Our target is a bacterial DNA-binding protein of the MmcQ/YjbR family, and this is its sequence: MTLDSLRMYCLGLPGVTEDLPFDEDTLAFRIGGKIFLLTSLTETTTMNVKCDPERAIELRETWPEEVIPGYHMNKKHWNTVSLTGRLNDDFLKDQILHSYQLVKGPAGKKRTSSR

We start from a helical minibinder of 76 residues: QPTLEELKKMYRYWYRKFKKRYRRLLRKARKAAGKDPEKAERLLAEARSQAEKAMTAYMLLQDEDPSAAEAVKALQ

In silico complex, binder last:
Amino acid sequence: MTLDSLRMYCLGLPGVTEDLPFDEDTLAFRIGGKIFLLTSLTETTTMNVKCDPERAIELRETWPEEVIPGYHMNKKHWNTVSLTGRLNDDFLKDQILHSYQLVKGPAGKKRTSSR
Amino acid sequence: QPTLEELKKMYRYWYRKFKKRYRRLLRKARKAAGKDPEKAERLLAEARSQAEKAMTAYMLLQDEDPSAAEAVKALQ
């Protein structure tokens, strides 16, 4: 996945913004002011994304070279994911969407009685 | 043992501190650029290190998870 494709997908999600919060190279995507994806502008080879802890363990076991514990963050909830490895774009988009949904949280929906 | 709110105040302090150091080092590196390339390179490497620490502090602040305390050792 290229930087342009990654940016296009992220900015297509409702309410997403981008900025450079740490240096001139680290690109952040945010929902509700919170970061859900970090990558490098000059070397866009990995992304850091939030993941459900059980799913994170399973992904690292299945793809140990492409998915590793998140660098510079809580390793229970964050993965560093290769953008240039064997993971196809659809899989990578699923990881991005998963992170976006986790960080966004419940959409402020009204609770309805359901079973 | 510090409370979650005390940890968040500490993470916020570290974030601000590392960001200030990053900005200072970046300015020094730019001033050295073209005059002393080796000095500029060392300053950029130091600046990158401070930015990484700022990122660690920021993400710990955002996470709000007590299990994140293990990552605090990387800042010490």
């Amino acid at each position: 996945m290229t930087l342009d494709s990654l940016r296009m997908y992220c900015l297509g999600l409702p309410g997403v913004t981008e900025d450079l919060p740490f240096d001139e190279d680290t690109l952040a995507f945010r929902i509700g002011g919170k970061i859900f994806l970090l990558t490098s502008l000059t070397e866009t080879t990995t992304m850091n994304v939030k993941c459900d802890p059980e799913r994170a363990i399973e992904l690292r076991e299945t793809w140990p070279e492409e998915v590793i514990p998140g660098y510079h963050m809580n390793k229970k909830h964050w993965n560093t994911v290769s953008l240039t490895g064997r993971l196809n774009d659809d899989f990578l988009k699923d990881q991005i969407l998963h992170s976006y949904q986790l960080v966004k949280g419940p959409a402020g929906k009204k609770r309805t009685s359901s079973r | 043992q510090p409370t979650l709110e005390e940890l968040k105040k500490m993470y916020r302090y570290w974030y601000r501190k590392f960001k200030k150091r990053y900005r200072r080092l970046l300015r020094k590196a730019r001033k050295a650029a073209g005059k002393d390339p080796e000095k500029a390179e060392r300053l950029l490497a130091e600046a990158r290190s401070q930015a990484e620490k700022a990122m660690t502090a920021y993400m710990l602040l955002q996470d709000e998870d007590p299990s994140a305390a293990e990552a605090v050792k990387a800042l010490q």

Every structure and binding effect we discuss is a computed prediction, with no measurement behind it.

The site on the target combines strands and loops. The strands supply hydrophobic Ile35, Leu38 and Trp78, along with charged Asp19, Arg30, Lys34 and Lys50. One loop carries Pro21, Phe22, Asp23 and Glu24, and another carries His72, Met73 and Asn74. The binder lays its first helix along the first loop, while its second helix presents Met55, Tyr58 and Met59 to the hydrophobic residues.

We compare each variant with the best design so far, which we call the template. Mutations carry forward only when their variant becomes the new template.

We begin with R30K/Y58E, and judged against the starting design, its predicted hold on the target is far looser. The binder's Arg30 formed a salt bridge with the target's Glu24, while Tyr58 lay against the target's Phe22 and Ile35 and hydrogen-bonded to the target's own Arg30. The variant cannot be placed reliably, so we have no new contacts to read. Lysine keeps the positive charge, which makes glutamate in a hydrophobic spot the likelier culprit, though the two are not separated here.

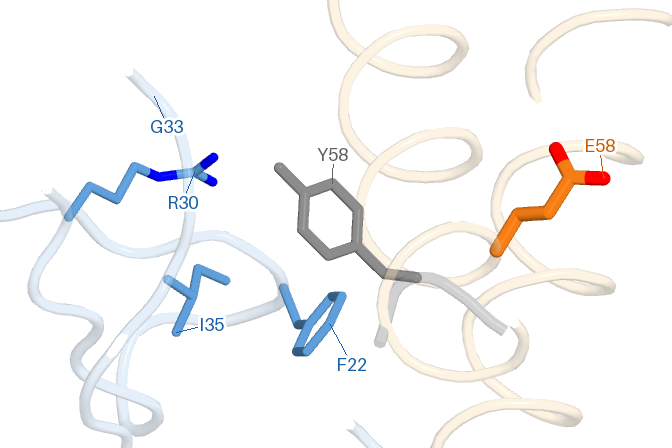
Y58E is shown near the target's Phe22, Arg30 and Ile35, with the old side chain in gray, the new one in orange and target residues in blue. Only one of the repeated predictions is pictured each time, with dashes for its possible hydrogen bonds; a bond that most other predictions lack is treated as absent in the text.

With Y22F/D65E, predicted binding suffers badly. The binder's Tyr22 rested against the target's Asp23 and hydrogen-bonded to the backbone of Glu24, and its Asp65 hydrogen-bonded to the target's His77. Phenylalanine lacks the hydroxyl, and glutamate holds its charge one carbon farther out. Either could disturb a polar contact, but again no dependable pose emerges to tell us.

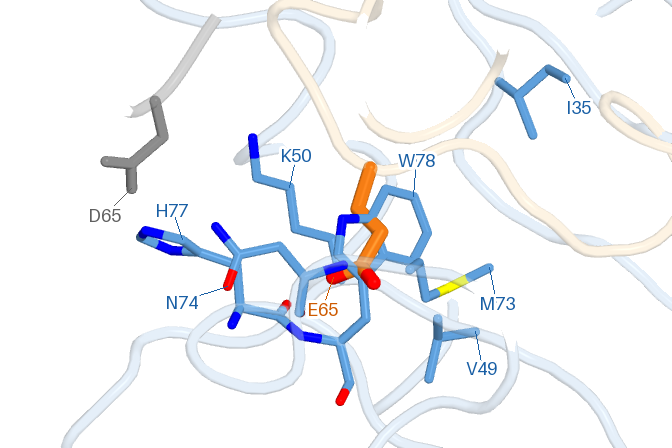
D65E is shown near the target's Lys50, Asn74, His77 and Trp78, with the variant laid onto the template's pose.

If we apply Y58F/K73E, binding is expected to go up. Phe58 keeps the ring against the target's Phe22 and Ile35 but gives up the hydrogen bond to Arg30. That target arginine now forms a salt bridge with the binder's Glu73, where lysine had no lasting contact. The acid also comes close to the target's Asp19, a possible repulsion.

Elsewhere, the binder's Leu60 gains contact with the target's Met73 and Asn74, and Pro66 with Lys34, while the hydrogen bonds from the binder's Tyr22 and Asp65 are lost. A plausible reading is that the ring handles the hydrophobic surface while the acid satisfies the arginine. We cannot divide the credit, and both mutations enter the template.

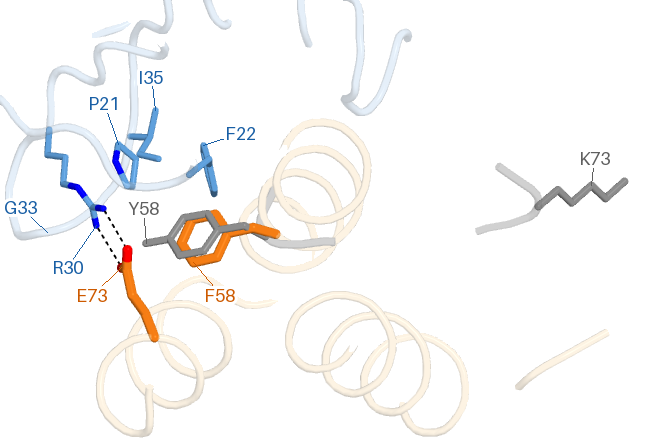
Y58F and K73E are shown with the target's Pro21, Phe22, Arg30 and Ile35.

When you put K19L/F58Y into this template, predicted affinity falls steeply. Leucine gives up the hydrogen bond from the binder's Lys19 to the backbone of the target's Pro21. The pose shifts, and neither Leu19 nor the restored Tyr58 stays in touch with the target. Tyrosine did sit at this interface in the starting design, so the loss of the lysine may matter, or the hydroxyl may suit the new surroundings less well.

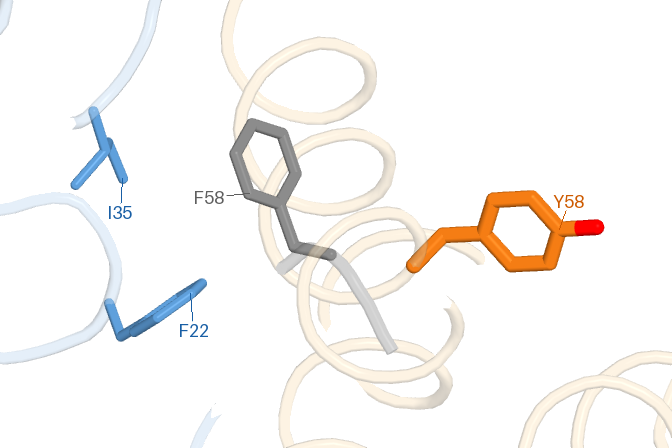
F58Y is shown with the target's Phe22 and Ile35.

The modelled hold of L26M/A54S is firmer than the template's. Both positions lie at the fringe of the interface: before and after, binder residue 26 only grazes the target's Glu24, and residue 54 only grazes Phe22. The contacts do not explain the gain. Met26 and Ser54 both join the template.

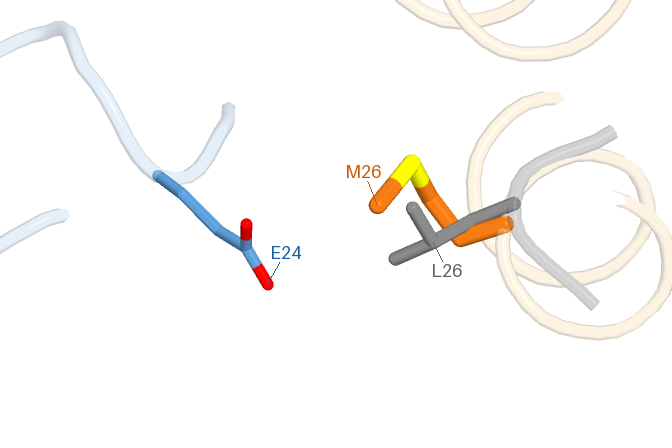
L26M is shown beside the target's Glu24.

As for S67A/E70M, computed binding suffers. Neither position, on the binder's third helix, keeps up a contact with the target in the template or the variant. Yet the pose moves, and the binder's Asp63 loses a salt bridge to the target's Lys50 and a hydrogen bond to Trp78. Making these polar residues hydrophobic may act indirectly, by changing how the helix sits.

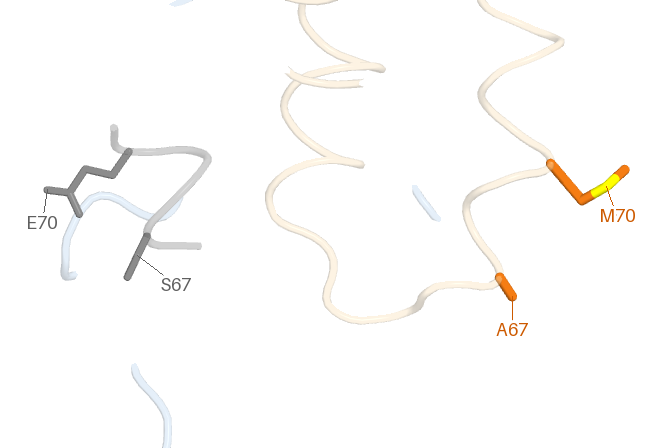
S67A and E70M are shown with the template laid onto the new pose, and no target residue is near enough to be drawn.

Apply F18H/E52K, and binding is predicted to go down. Binder residue 18 makes no regular contact as either phenylalanine or histidine. Glu52, however, lay against the target's His72, and Lys52 does not. The neighboring Thr56 also loses its hydrogen bond to that histidine. Reversing the charge may unsettle this edge of the interface, although His18 could contribute from within the binder.

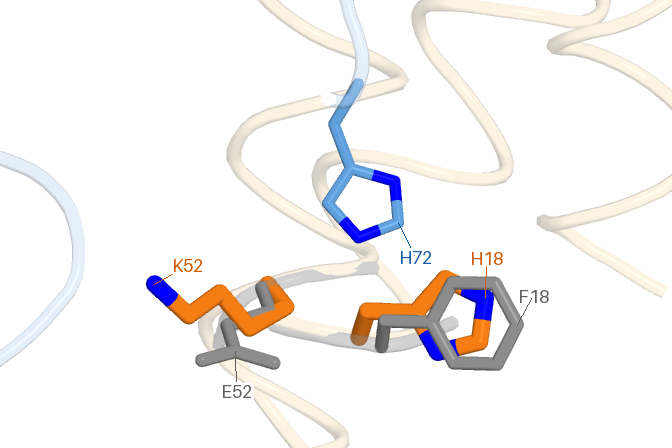
E52K and F18H are shown with the target's His72.

When you introduce M55L/F58E, expected affinity falls sharply. The binder's Met55 spanned the target's Phe22, Leu38 and His72, and Phe58 covered Phe22 and Ile35. The variant finds no convincing place on the target. As with our earlier glutamate at 58, trading a ring for a charge beside hydrophobic residues is probably costly, and here the shorter, branched leucine may add to the cost.

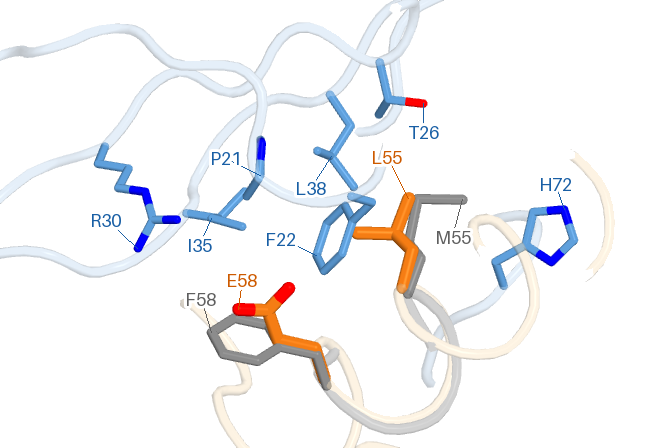
M55L and F58E are shown near the target's Phe22, Ile35, Leu38 and His72, with the variant laid onto the template's pose.

Against the template, Y22W/E52Y has a much looser predicted hold. The binder's Trp22 keeps tyrosine's contact with the target's Asp23, adds a hydrogen bond to it and reaches Phe22. Tyr52 meets the target's Asn48, whereas glutamate met His72. But the pose shifts, breaking the binder's Lys19 hydrogen bond to Pro21 and its Arg30 salt bridge to Glu24. The larger rings seem to win their contacts by displacing the binder.

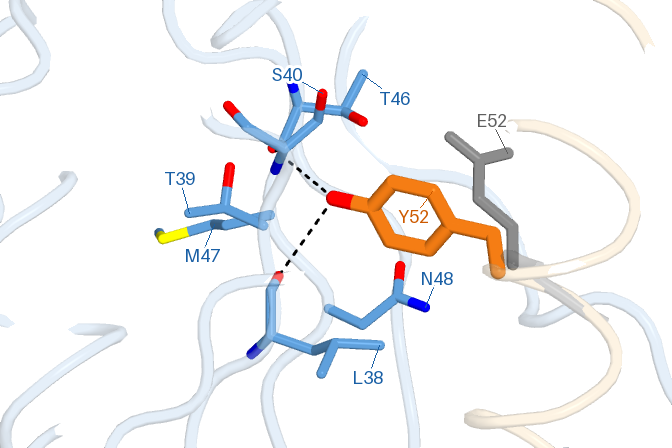
E52Y is shown near the target's Leu38, Thr46 and Asn48, with the template laid onto the new pose.

With A51R/M59V, modelled binding suffers. Alanine simply touched the target's Asp23, whereas Arg51 forms salt bridges with both Asp23 and Asp25, which looks attractive. Meanwhile, the binder's Met59 reached the target's Ile35, Leu38, Met73 and Trp78, and the short valine reaches only Trp78. The pose moves, and the same links from the binder's Lys19 and Arg30 break. The new salt bridges apparently cannot pay for the lost packing and the displacement.

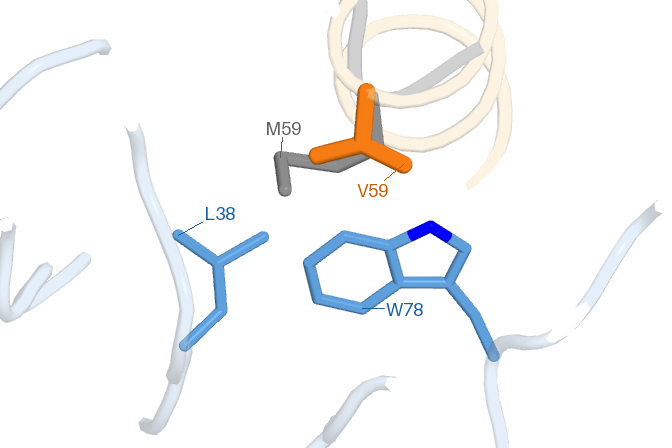
M59V is shown with the target's Leu38 and Trp78, with the template laid onto the new pose.

If we apply E52K/T56S, predicted binding goes down a long way. This time the binder's Lys52 does stay against the target's His72. Thr56 both leaned on that histidine and hydrogen-bonded to it, while serine, lacking the methyl group, makes only a hydrogen bond to its backbone. The binder shifts, and its Asp63 loses the salt bridge to Lys50. Weakening the fit around His72 may loosen contacts farther along the helix.

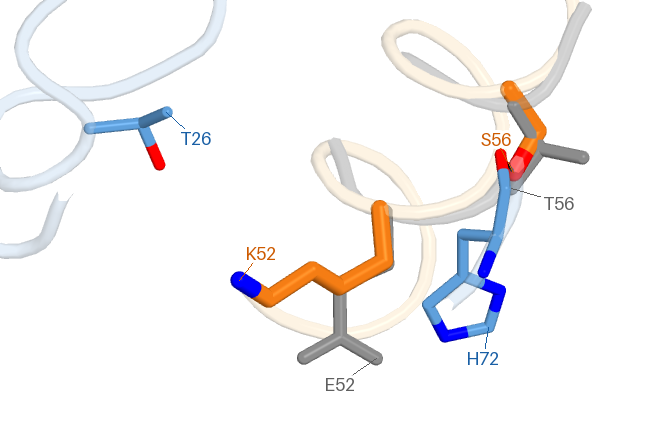
T56S and E52K are shown with the target's Thr26 and His72.

When you put in M26N/M55Y, computed affinity falls a great deal. Asn26, like methionine, merely brushes the target's Glu24. Tyr55 keeps methionine's partners on the target, adds Met73, and hydrogen-bonds to Asn48 and the backbone of Tyr71. Farther along, though, the binder's Leu60, Asp63 and Pro66 lose contacts with Asn74, Trp78 and Lys34, respectively. The rigid ring may prop the helix away, or asparagine, a poor helix former, may weaken the first helix.

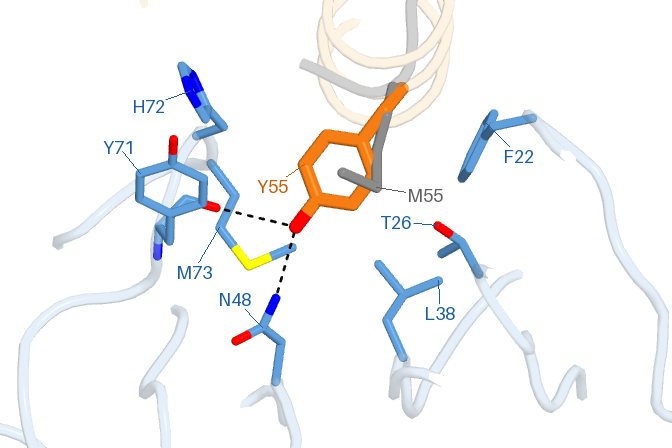
M55Y is shown among the target's Phe22, Leu38, Asn48, Tyr71, His72 and Met73.

The K19Q/T56S variant's predicted hold is looser than the template's. The binder's Gln19 hydrogen-bonds to the backbone of the target's Phe22 in place of Pro21, and rests against Phe22 as well. Ser56 keeps the hydrogen bond to His72 but loses threonine's packing. Both variants with this serine lose that packing, which hints that the methyl group is useful, though each carries another mutation.

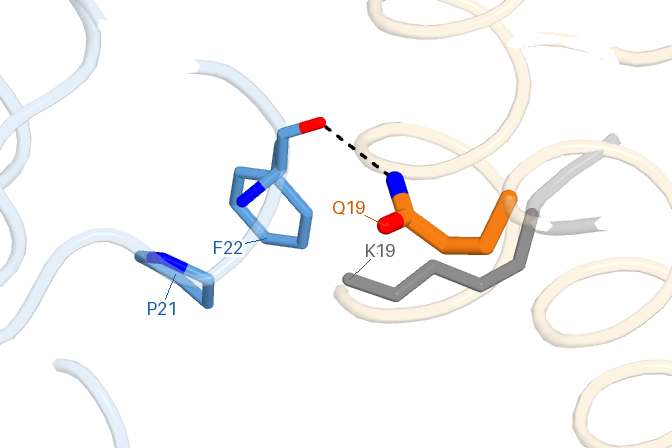
K19Q is shown with the target's Pro21 and Phe22.

Turning to M59E/L60F, expected binding suffers severely. The binder's Met59 sat among the target's Ile35, Leu38, Met73 and Trp78, with Leu60 against Asn74. No trustworthy pose is found for the variant. Burying a carboxylate among those nonpolar side chains would be expensive, and the bulkier Phe60 may crowd the adjacent loop.

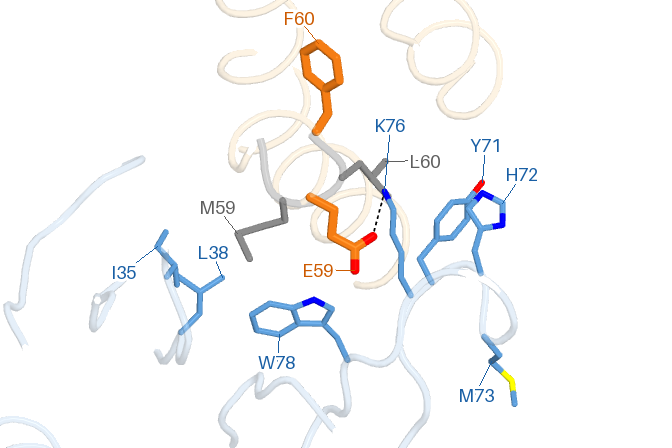
M59E and L60F are shown with the target's Ile35, Leu38, His72, Met73 and Trp78.

Apply E52L/M55L, and modelled binding goes down steeply. Leu52 preserves glutamate's contact with the target's His72. Leu55 still meets Phe22 and Leu38 but no longer reaches the histidine. The binder's Thr56 also stops packing there, and Asp63 loses its salt bridge to Lys50. Being hydrophobic may not be enough at 55, where methionine's length and flexibility seem to matter, although the lost charge at 52 could also count.

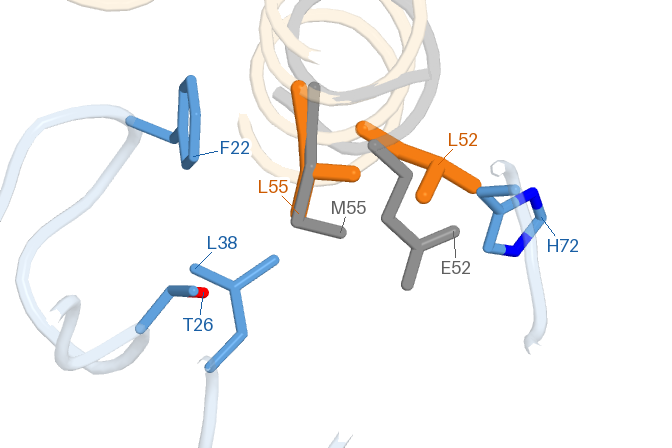
M55L and E52L are shown with the target's Phe22, Thr26, Leu38 and His72.

When you introduce K19L/F58I, predicted affinity falls heavily, and the binder has no well-defined pose. Leucine again removes the side chain that hydrogen-bonded to the target's Pro21. Isoleucine is nonpolar but lacks the flat face that Phe58 offered to the target's Phe22 and Ile35. Both variants with Leu19 fare poorly, but both also change residue 58, so the blame remains shared.

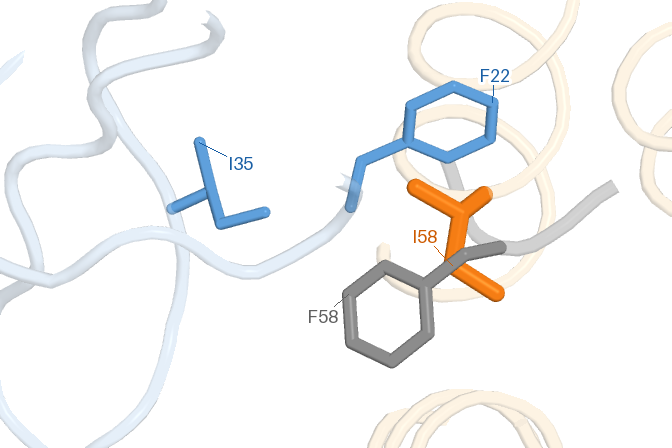
F58I is shown with the target's Phe22 and Ile35.

Judged against the template, the predicted hold of Y22F/S54E is neither firmer nor looser. The binder's new phenylalanine lies against the target's Asp23 as tyrosine did, and Glu54 stays at the edge of the target's Phe22. The binder's Lys19 loses its hydrogen bond to Pro21, but Tyr15 makes one instead. The hydroxyl at 22 thus looks dispensable here. That casts suspicion on D65E in the earlier pairing, although the hydroxyl still had a partner in that template. We keep the template unchanged.

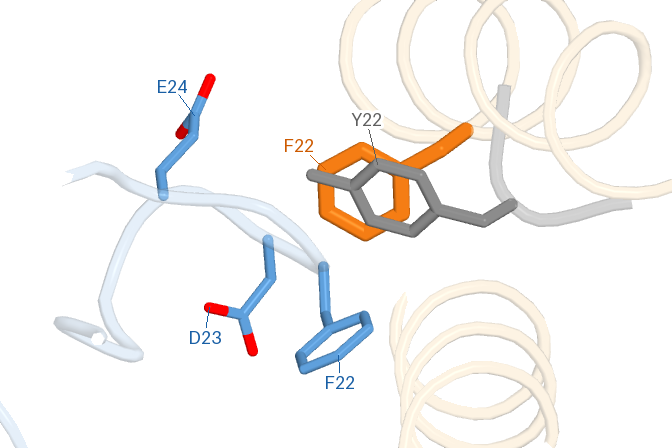
Y22F is shown with the target's Phe22, Asp23 and Glu24.

The best design overall carries L26M/A54S/Y58F/K73E. It has a confidently modelled interface and is predicted to bind far better than the starting design. Here is its sequence: QPTLEELKKMYRYWYRKFKKRYRRLMRKARKAAGKDPEKAERLLAEARSQAEKSMTAFMLLQDEDPSAAEAVEALQ

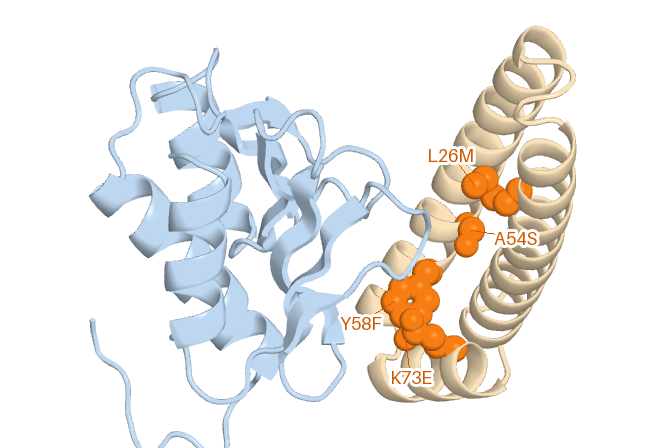
The whole final complex is shown with the target in pale blue, the binder in pale orange and the side chains that differ from the start as orange spheres.

So what does this target want? Since the mutations came in pairs, our lessons about single positions are inferences. The predictions favor a hydrophobic center on the binder's second helix: flexible methionines at 55 and 59, reaching from the target's Phe22 across Leu38 to Trp78, and phenylalanine at 58 against Phe22 and Ile35. Beside these, they favor Glu52 and Thr56 at the target's His72.

Around that center, the favored design places polar partners: the binder's Lys19 at the Pro21 backbone, Arg30 at Glu24, Asp63 at Lys50, Asn74 and Trp78, and Glu73 at the target's Arg30. Binder position 22 appears to accept tyrosine or phenylalanine, and 54 a polar residue.

The predictions argue against acids at 58 or 59, branched replacements for the central methionines, and bulky additions that gain local contacts while the rest of the interface loses its own.